Antibody Fv variants against the KH-like domain of Der

The starting design is an antibody Fv that sits across a mostly helical face of the KH-like domain of the GTPase Der from Acinetobacter baumannii. All structures here, and all verdicts on binding, come from computation rather than measurement.

Target sequence: LKVSPAKLTQILNDATDQHQPPTVQGRRIKMRYAHMGGQNPPTIVIHGNKVDKTPADYRRYLENVFRKVYKLEGTPVKIEFKTSE

Starting design: VH: EVQLVQSGAEVKKPGASVKVSCKASGYTFNRYIVHWVRQAPGQGLEWIGGIFPAVSLAKYRQKFQGRVTMTADTSTSTVYMELSSLRSEDTAVYYCARLKSVEEGGRYYRYLDVWGQGTLVTVSS VL: DVQVTQSPSSLSASVGDRVTITCRSSQSIENSNGNTHLSWYLHKPGKAPQLLIYEISNRASGVPDRFSGSGSGTDFTLTISSLQPEDFATYYCMQRLFGLITFGQGTKVEIK

In silico complex, binder last:
Amino acid sequence: LKVSPAKLTQILNDATDQHQPPTVQGRRIKMRYAHMGGQNPPTIVIHGNKVDKTPADYRRYLENVFRKVYKLEGTPVKIEFKTSE
Amino acid sequence: EVQLVQSGAEVKKPGASVKVSCKASGYTFNRYIVHWVRQAPGQGLEWIGGIFPAVSLAKYRQKFQGRVTMTADTSTSTVYMELSSLRSEDTAVYYCARLKSVEEGGRYYRYLDVWGQGTLVTVSS
Amino acid sequence: DVQVTQSPSSLSASVGDRVTITCRSSQSIENSNGNTHLSWYLHKPGKAPQLLIYEISNRASGVPDRFSGSGSGTDFTLTISSLQPEDFATYYCMQRLFGLITFGQGTKVEIK
């Protein structure tokens, strides 16, 4: 699977716009952009503020969105979060 | 060409249910959210809910919670809206509409760009 | 819940008139990514609604430049600079925030 950062970020933006990330410690998690990390398994790296605090259920939501949009049924999709300063 | 084609008109009695279909073509079905909007006679547009087909995530206007169910069938590229416990005030034209998402200059814009032709549902006692 | 109030509910106008319709939200509708998903639609009986303006002020493709949108905060305006015969219709503002949509109640523009 090879998907450009622009396309991944568009999907991320749509997903978070439909179902916003939760607040953690009074601060909203902000997901800024995404890119491919690795391919085995397909790994999507998401950068943003407080993204390392993302709850498991929200992580699963994003994994499902990316899996279904890119037709990866039966293939694990891994999300890695990188918090910006 | 992007199209949304809806099922035909329905006549129902109070207390029954109606299920309206909306078949999509010309685009990647799972990629875009589909919303349902109705207009009762003499009334304005009223949002009912929307569904993200990729994850079958539906959100509904609060007044329809408990009476509406939206589903998506990826194999047929079709979304459905089922409204139960019908009343005469549910008489309306029901539209499905695609939520377009467009990126320009790092910003994301969203609007209802393609609408189905409408489905008249009549609830008569 | 976001409430959206549109005014006026109806108006009568002549061809060539300048028409202004307002839309007010009960709270900020800016999402977490900085977008304000406020759009305007035209609706004629027997036809599906038609997009005019998205994200406050952007004209949709094919929409004449007599249509313009503006606003900030909670107050938004659709302006038709010189009303044409085909513009007699009902106009709706629509807000979308995190998957939830609210339409204004509509403004019916009728020929005087």

Numbering is sequential along each chain, not by an antibody scheme. Heavy-chain R31, I33, S101, Y108 and R110 line the target helix spanning T9 to Q18, as do light-chain N31 and R96. The arginines form salt bridges with its acidic pair, D14 and D17. From CDR-H2, heavy-chain F52, V55 and L57 reach a second target helix at Y61, N64 and V65. Each trial is compared with the incumbent, the best design up to that point.

Trial 1 makes heavy-chain R110H in CDR-H3, and predicted binding is slightly reduced. Arginine forms salt bridges with target D14 and D17 and hydrogen bonds with N13. Histidine hydrogen-bonds to both aspartates but no longer to N13. A shorter, largely neutral side chain probably suits this acidic patch less well.

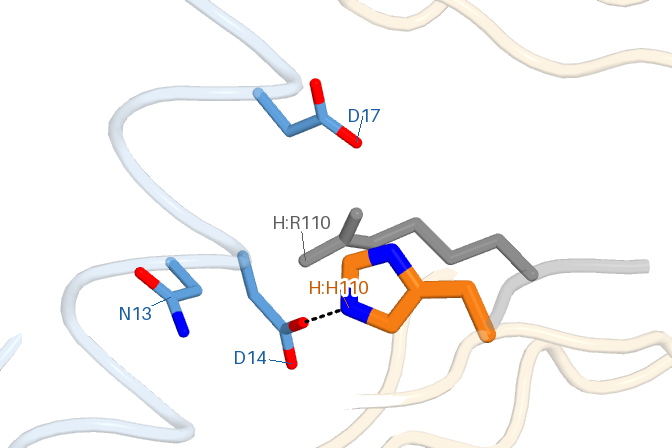
Heavy-chain R110H, with the old side chain in gray, the new one in orange and target N13, D14 and D17 in blue. Here and below, any dashes link polar atoms that lie close in one sampled model; the text follows the consensus of the predictions, so the two can differ.

Trial 2, heavy-chain V55S in CDR-H2, gives a slightly poorer predicted binder. Valine rests against target Y61, N64 and V65, whereas serine keeps only Y61. The small polar side chain likely covers this partly hydrophobic surface less fully.

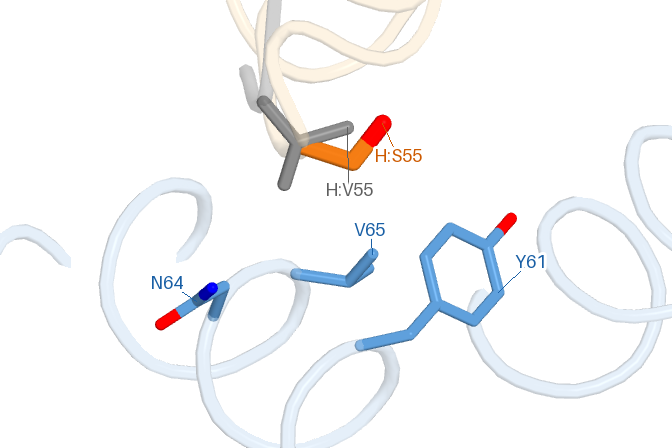
Heavy-chain V55S beside target Y61, N64 and V65.

In trial 3, light-chain R96Y in CDR-L3 improves predicted binding. Arginine's salt bridge to target D17 and hydrogen bond to Q18 give way to a tyrosine that both hydrogen-bonds to D17 and lies against it. Close fit may be worth more here than opposite charge, although contacts also shift elsewhere: heavy-chain N30, for instance, gains a hydrogen bond to the target K68 backbone. This variant becomes the incumbent.

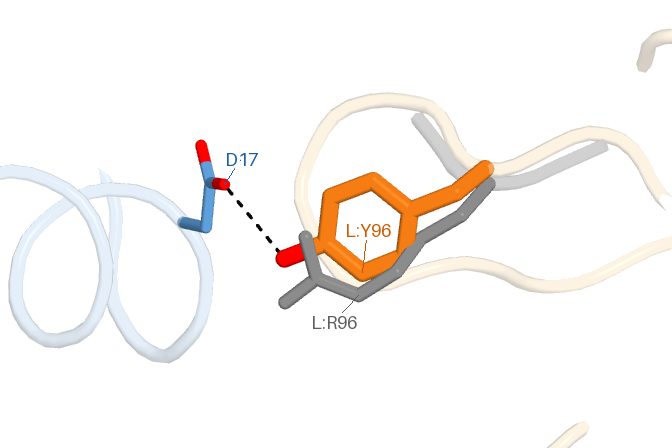
Light-chain R96Y at target D17, with the old binder laid onto the new pose.

Trial 4 combines heavy-chain I33A, E103V and G105S with light-chain F98Y. Predicted binding is reduced. In CDR-H1, isoleucine leans on target D14, while alanine only grazes Q18. In CDR-H3, valine meets target Q10 in place of A6, and the serine, like the glycine, has no lasting contact. The tyrosine settles against target Q20. Lost packing on D14 is a plausible cost, but this trial cannot separate the substitutions.

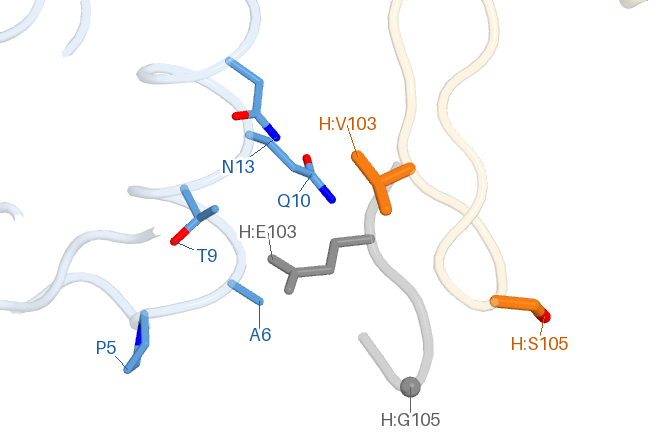
Heavy-chain E103V and G105S with target P5, A6, T9, Q10 and N13.

With heavy-chain F52N in trial 5, predicted binding is greatly reduced. The incumbent's CDR-H2 phenylalanine spans both target helices, touching D14, A15, Q18 and V65. The variant cannot be placed reliably on the target, so its contacts are unknown. Presumably a small amide cannot replace the ring's broad surface.

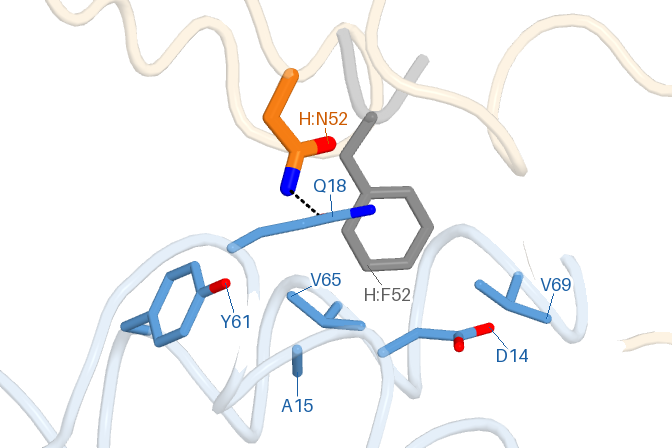
Heavy-chain F52N with target D14, A15, Q18, Y61, V65 and V69.

Trial 6 brings together heavy-chain N30Y, Y32L, F52L and S101T, and the result is a poorer predicted binder. Heavy-chain L52 retains target D14 and Q18 but loses A15 and V65. The threonine stays against target Q10 without serine's hydrogen bonds. In CDR-H1, Y30 moves its hydrogen bond from the backbone of target K68 to that of V69 and adds packing there, while position 32 remains peripheral. Either loss could outweigh that gain.

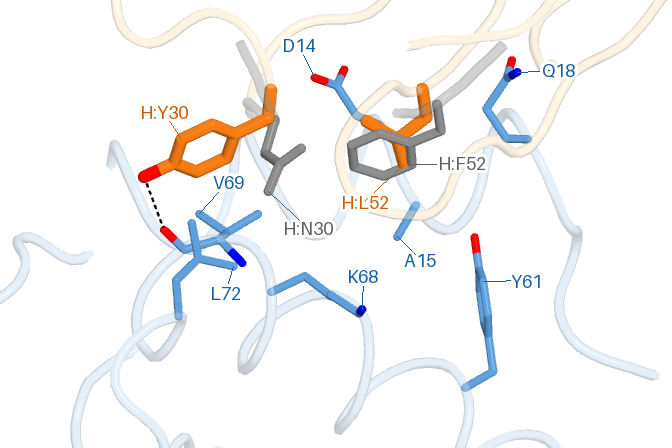
Heavy-chain F52L and N30Y with target D14, A15, Q18, K68, V69 and L72.

Trial 7 tests heavy-chain A58H in CDR-H2, which yields a far poorer predicted binder. Both side chains merely brush target Q18, and a few contacts are even gained elsewhere. The contacts do not explain this result.

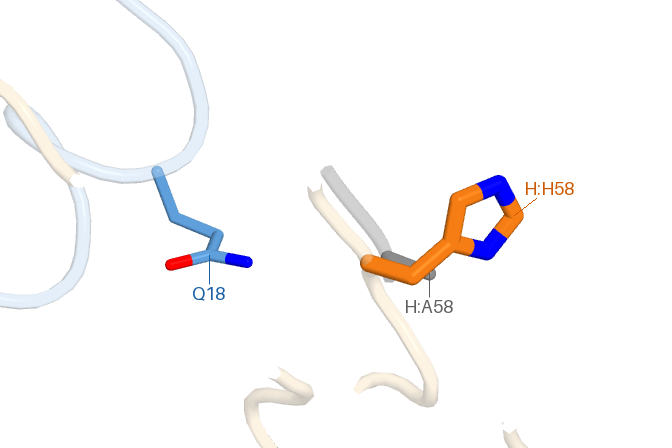
Heavy-chain A58H near target Q18.

In trial 8, heavy-chain E103V alone leaves predicted binding essentially unchanged. Valine keeps the contact with target A6 and adds packing and a backbone hydrogen bond to Q10. Meanwhile, heavy-chain R31 and S101 each give up a hydrogen bond to that glutamine, so gains and losses may cancel. The incumbent stays, and the decline in trial 4 probably involves the other substitutions made there.

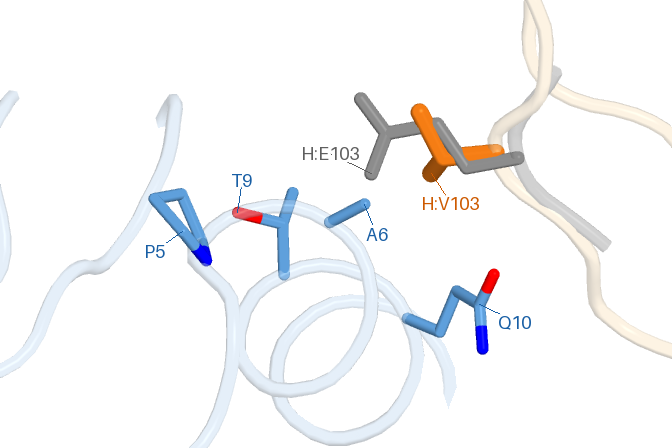
Heavy-chain E103V beside target P5, A6, T9 and Q10.

Trial 9 introduces heavy-chain A54E, E103F, Y108W and R110Y, and predicted binding is sharply reduced. The Fv adopts a different pose. The glutamate pairs with target R60, the phenylalanine reaches target K7, I11 and V69, and the tryptophan lies on target D14, V65, K68 and V69 instead of N13. The tyrosine hydrogen-bonds to target D14, but arginine's salt bridges are gone. The new contacts apparently do not make up for the arrangement they replace.

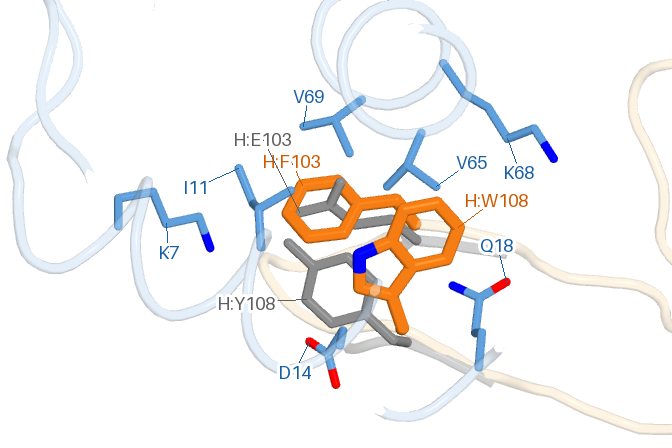
Heavy-chain Y108W and E103F with target K7, I11, D14, V65, K68 and V69, the old binder laid onto the new pose.

Trial 10 joins heavy-chain F52R to light-chain F98N and G99Y, producing a much poorer predicted binder. No dependable pose emerges. In the incumbent, the two light-chain positions only skim the target around D17, so the loss of the heavy-chain ring is the natural suspect. That agrees with trial 5, though it is not isolated here.

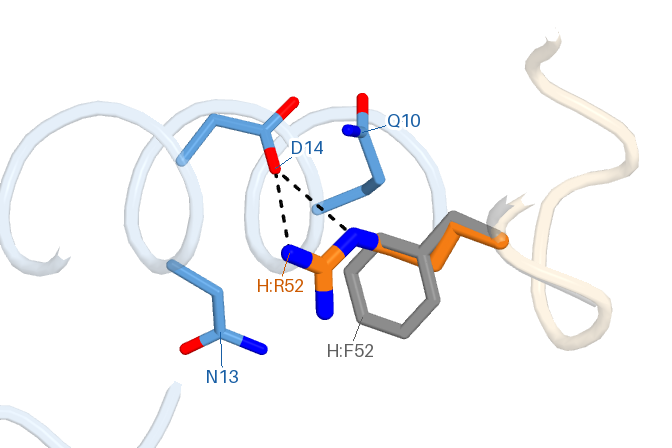
Heavy-chain F52R with target Q10, N13 and D14, the old binder laid onto the new pose.

In trial 11, heavy-chain G50Y and Y108T with light-chain Y96N reduce predicted binding. The pose shifts. Heavy-chain position 50 trades its backbone hydrogen bond to target Q18 for contacts with H19, perhaps because a ring needs more room than glycine leaves. The threonine engages target D14 rather than N13, and the asparagine scarcely reaches target D17, giving up the contacts gained in trial 3.

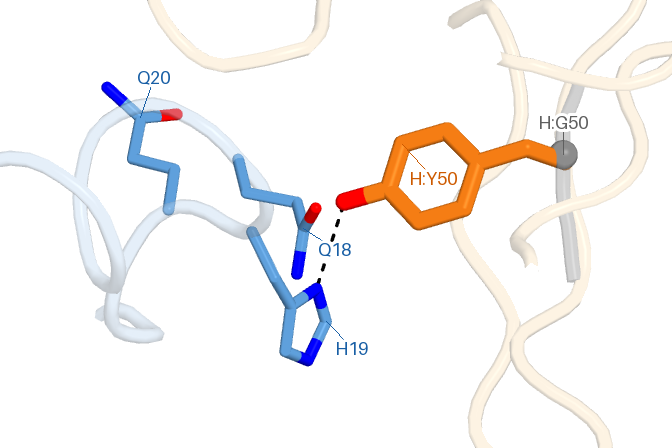
Heavy-chain G50Y with target Q18, H19 and Q20, the old binder laid onto the new pose.

Trial 12 reverses a CDR-H1 charge with heavy-chain R31D, and predicted binding is reduced. Arginine hydrogen-bonds to target Q10. Aspartate does so through its backbone, touches target I11 and forms a salt bridge with K7. However, heavy-chain N30 loses its bond to target K68, and CDR-H2 exchanges contacts with target N64 and H19 for others. The short acid may reach the lysine only at its neighbors' expense.

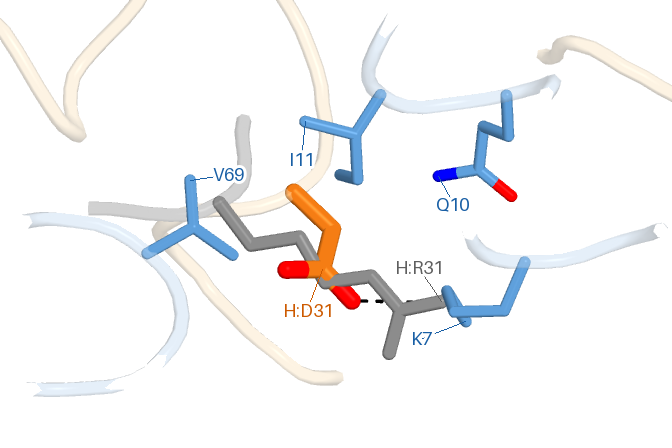
Heavy-chain R31D beside target K7, Q10, I11 and V69.

Trial 13 combines heavy-chain L57N with light-chain N33K and F98E, giving a slightly better predicted binder. The new asparagine keeps leucine's contacts with target Q18, lets go of H19 and replaces packing on Y61 with a hydrogen bond. In CDR-L1, the longer lysine turns a marginal contact into hydrogen bonds with target N13 and the R32 backbone. The glutamate stays at the fringe. The added polar contacts may account for the gain, and all three substitutions pass into the incumbent.

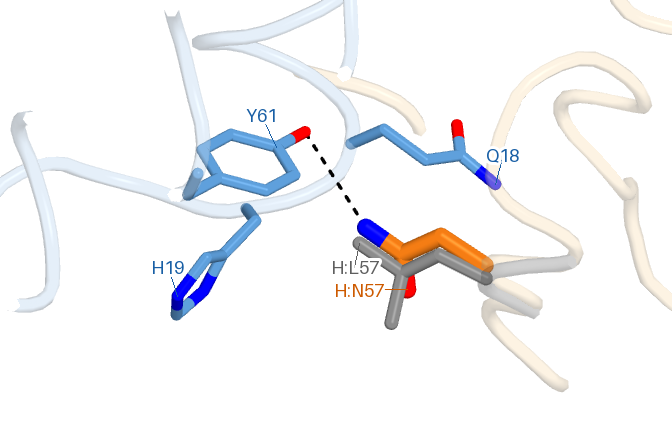
Heavy-chain L57N beside target Q18, H19 and Y61.

Trial 14 makes heavy-chain R31E, V102Y, E103V and Y108Q, and predicted binding is slightly improved. The new glutamate forms a salt bridge with target K7, where arginine paired with D14, and keeps the contact with I11. Its extra length may make this pairing easier than it is for aspartate. Heavy-chain V103 rests on target A6 and T9 rather than Q10, the glutamine exchanges packing on target T9 for a hydrogen bond to N13, and heavy-chain position 102 remains marginal. No single substitution can be credited, and all four are kept.

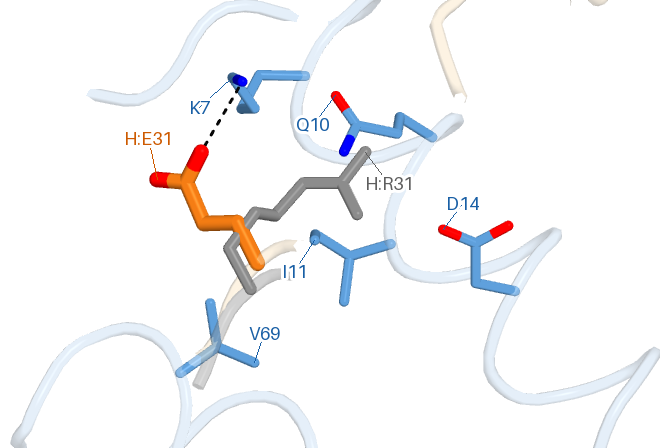
Heavy-chain R31E beside target K7, Q10, I11, D14 and V69.

The trial 14 variant is the best overall and a far better predicted binder than the start, with a confidently modelled interface. It carries heavy-chain R31E, L57N, V102Y, E103V and Y108Q, and light-chain N33K, R96Y and F98E.

Final design: VH: EVQLVQSGAEVKKPGASVKVSCKASGYTFNEYIVHWVRQAPGQGLEWIGGIFPAVSNAKYRQKFQGRVTMTADTSTSTVYMELSSLRSEDTAVYYCARLKSYVEGGRQYRYLDVWGQGTLVTVSS VL: DVQVTQSPSSLSASVGDRVTITCRSSQSIENSKGNTHLSWYLHKPGKAPQLLIYEISNRASGVPDRFSGSGSGTDFTLTISSLQPEDFATYYCMQYLEGLITFGQGTKVEIK

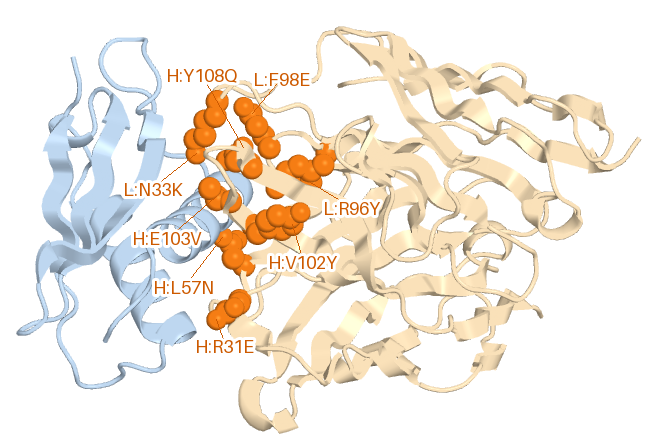
The final complex, with the target pale blue, the binder pale orange and side chains that differ from the start as orange spheres.

The predictions favor a binder that grips both target helices, with phenylalanine at heavy-chain 52 bridging them and, less critically, a hydrophobic valine at heavy-chain 55. At target D14 and D17, they favor arginine at heavy-chain 110 for charge and tyrosine at light-chain 96 for packing and hydrogen bonding. Support for glutamate at heavy-chain 31, amides at heavy-chain 57 and 108, and lysine at light-chain 33 is weaker, since each arrives with other changes. The same caution applies to keeping heavy-chain I33, G50 and S101. The predictions argue against removing the ring at heavy-chain 52, placing histidine at heavy-chain 58 or aspartate at heavy-chain 31, and combinations that add bulky aromatics and displace the pose.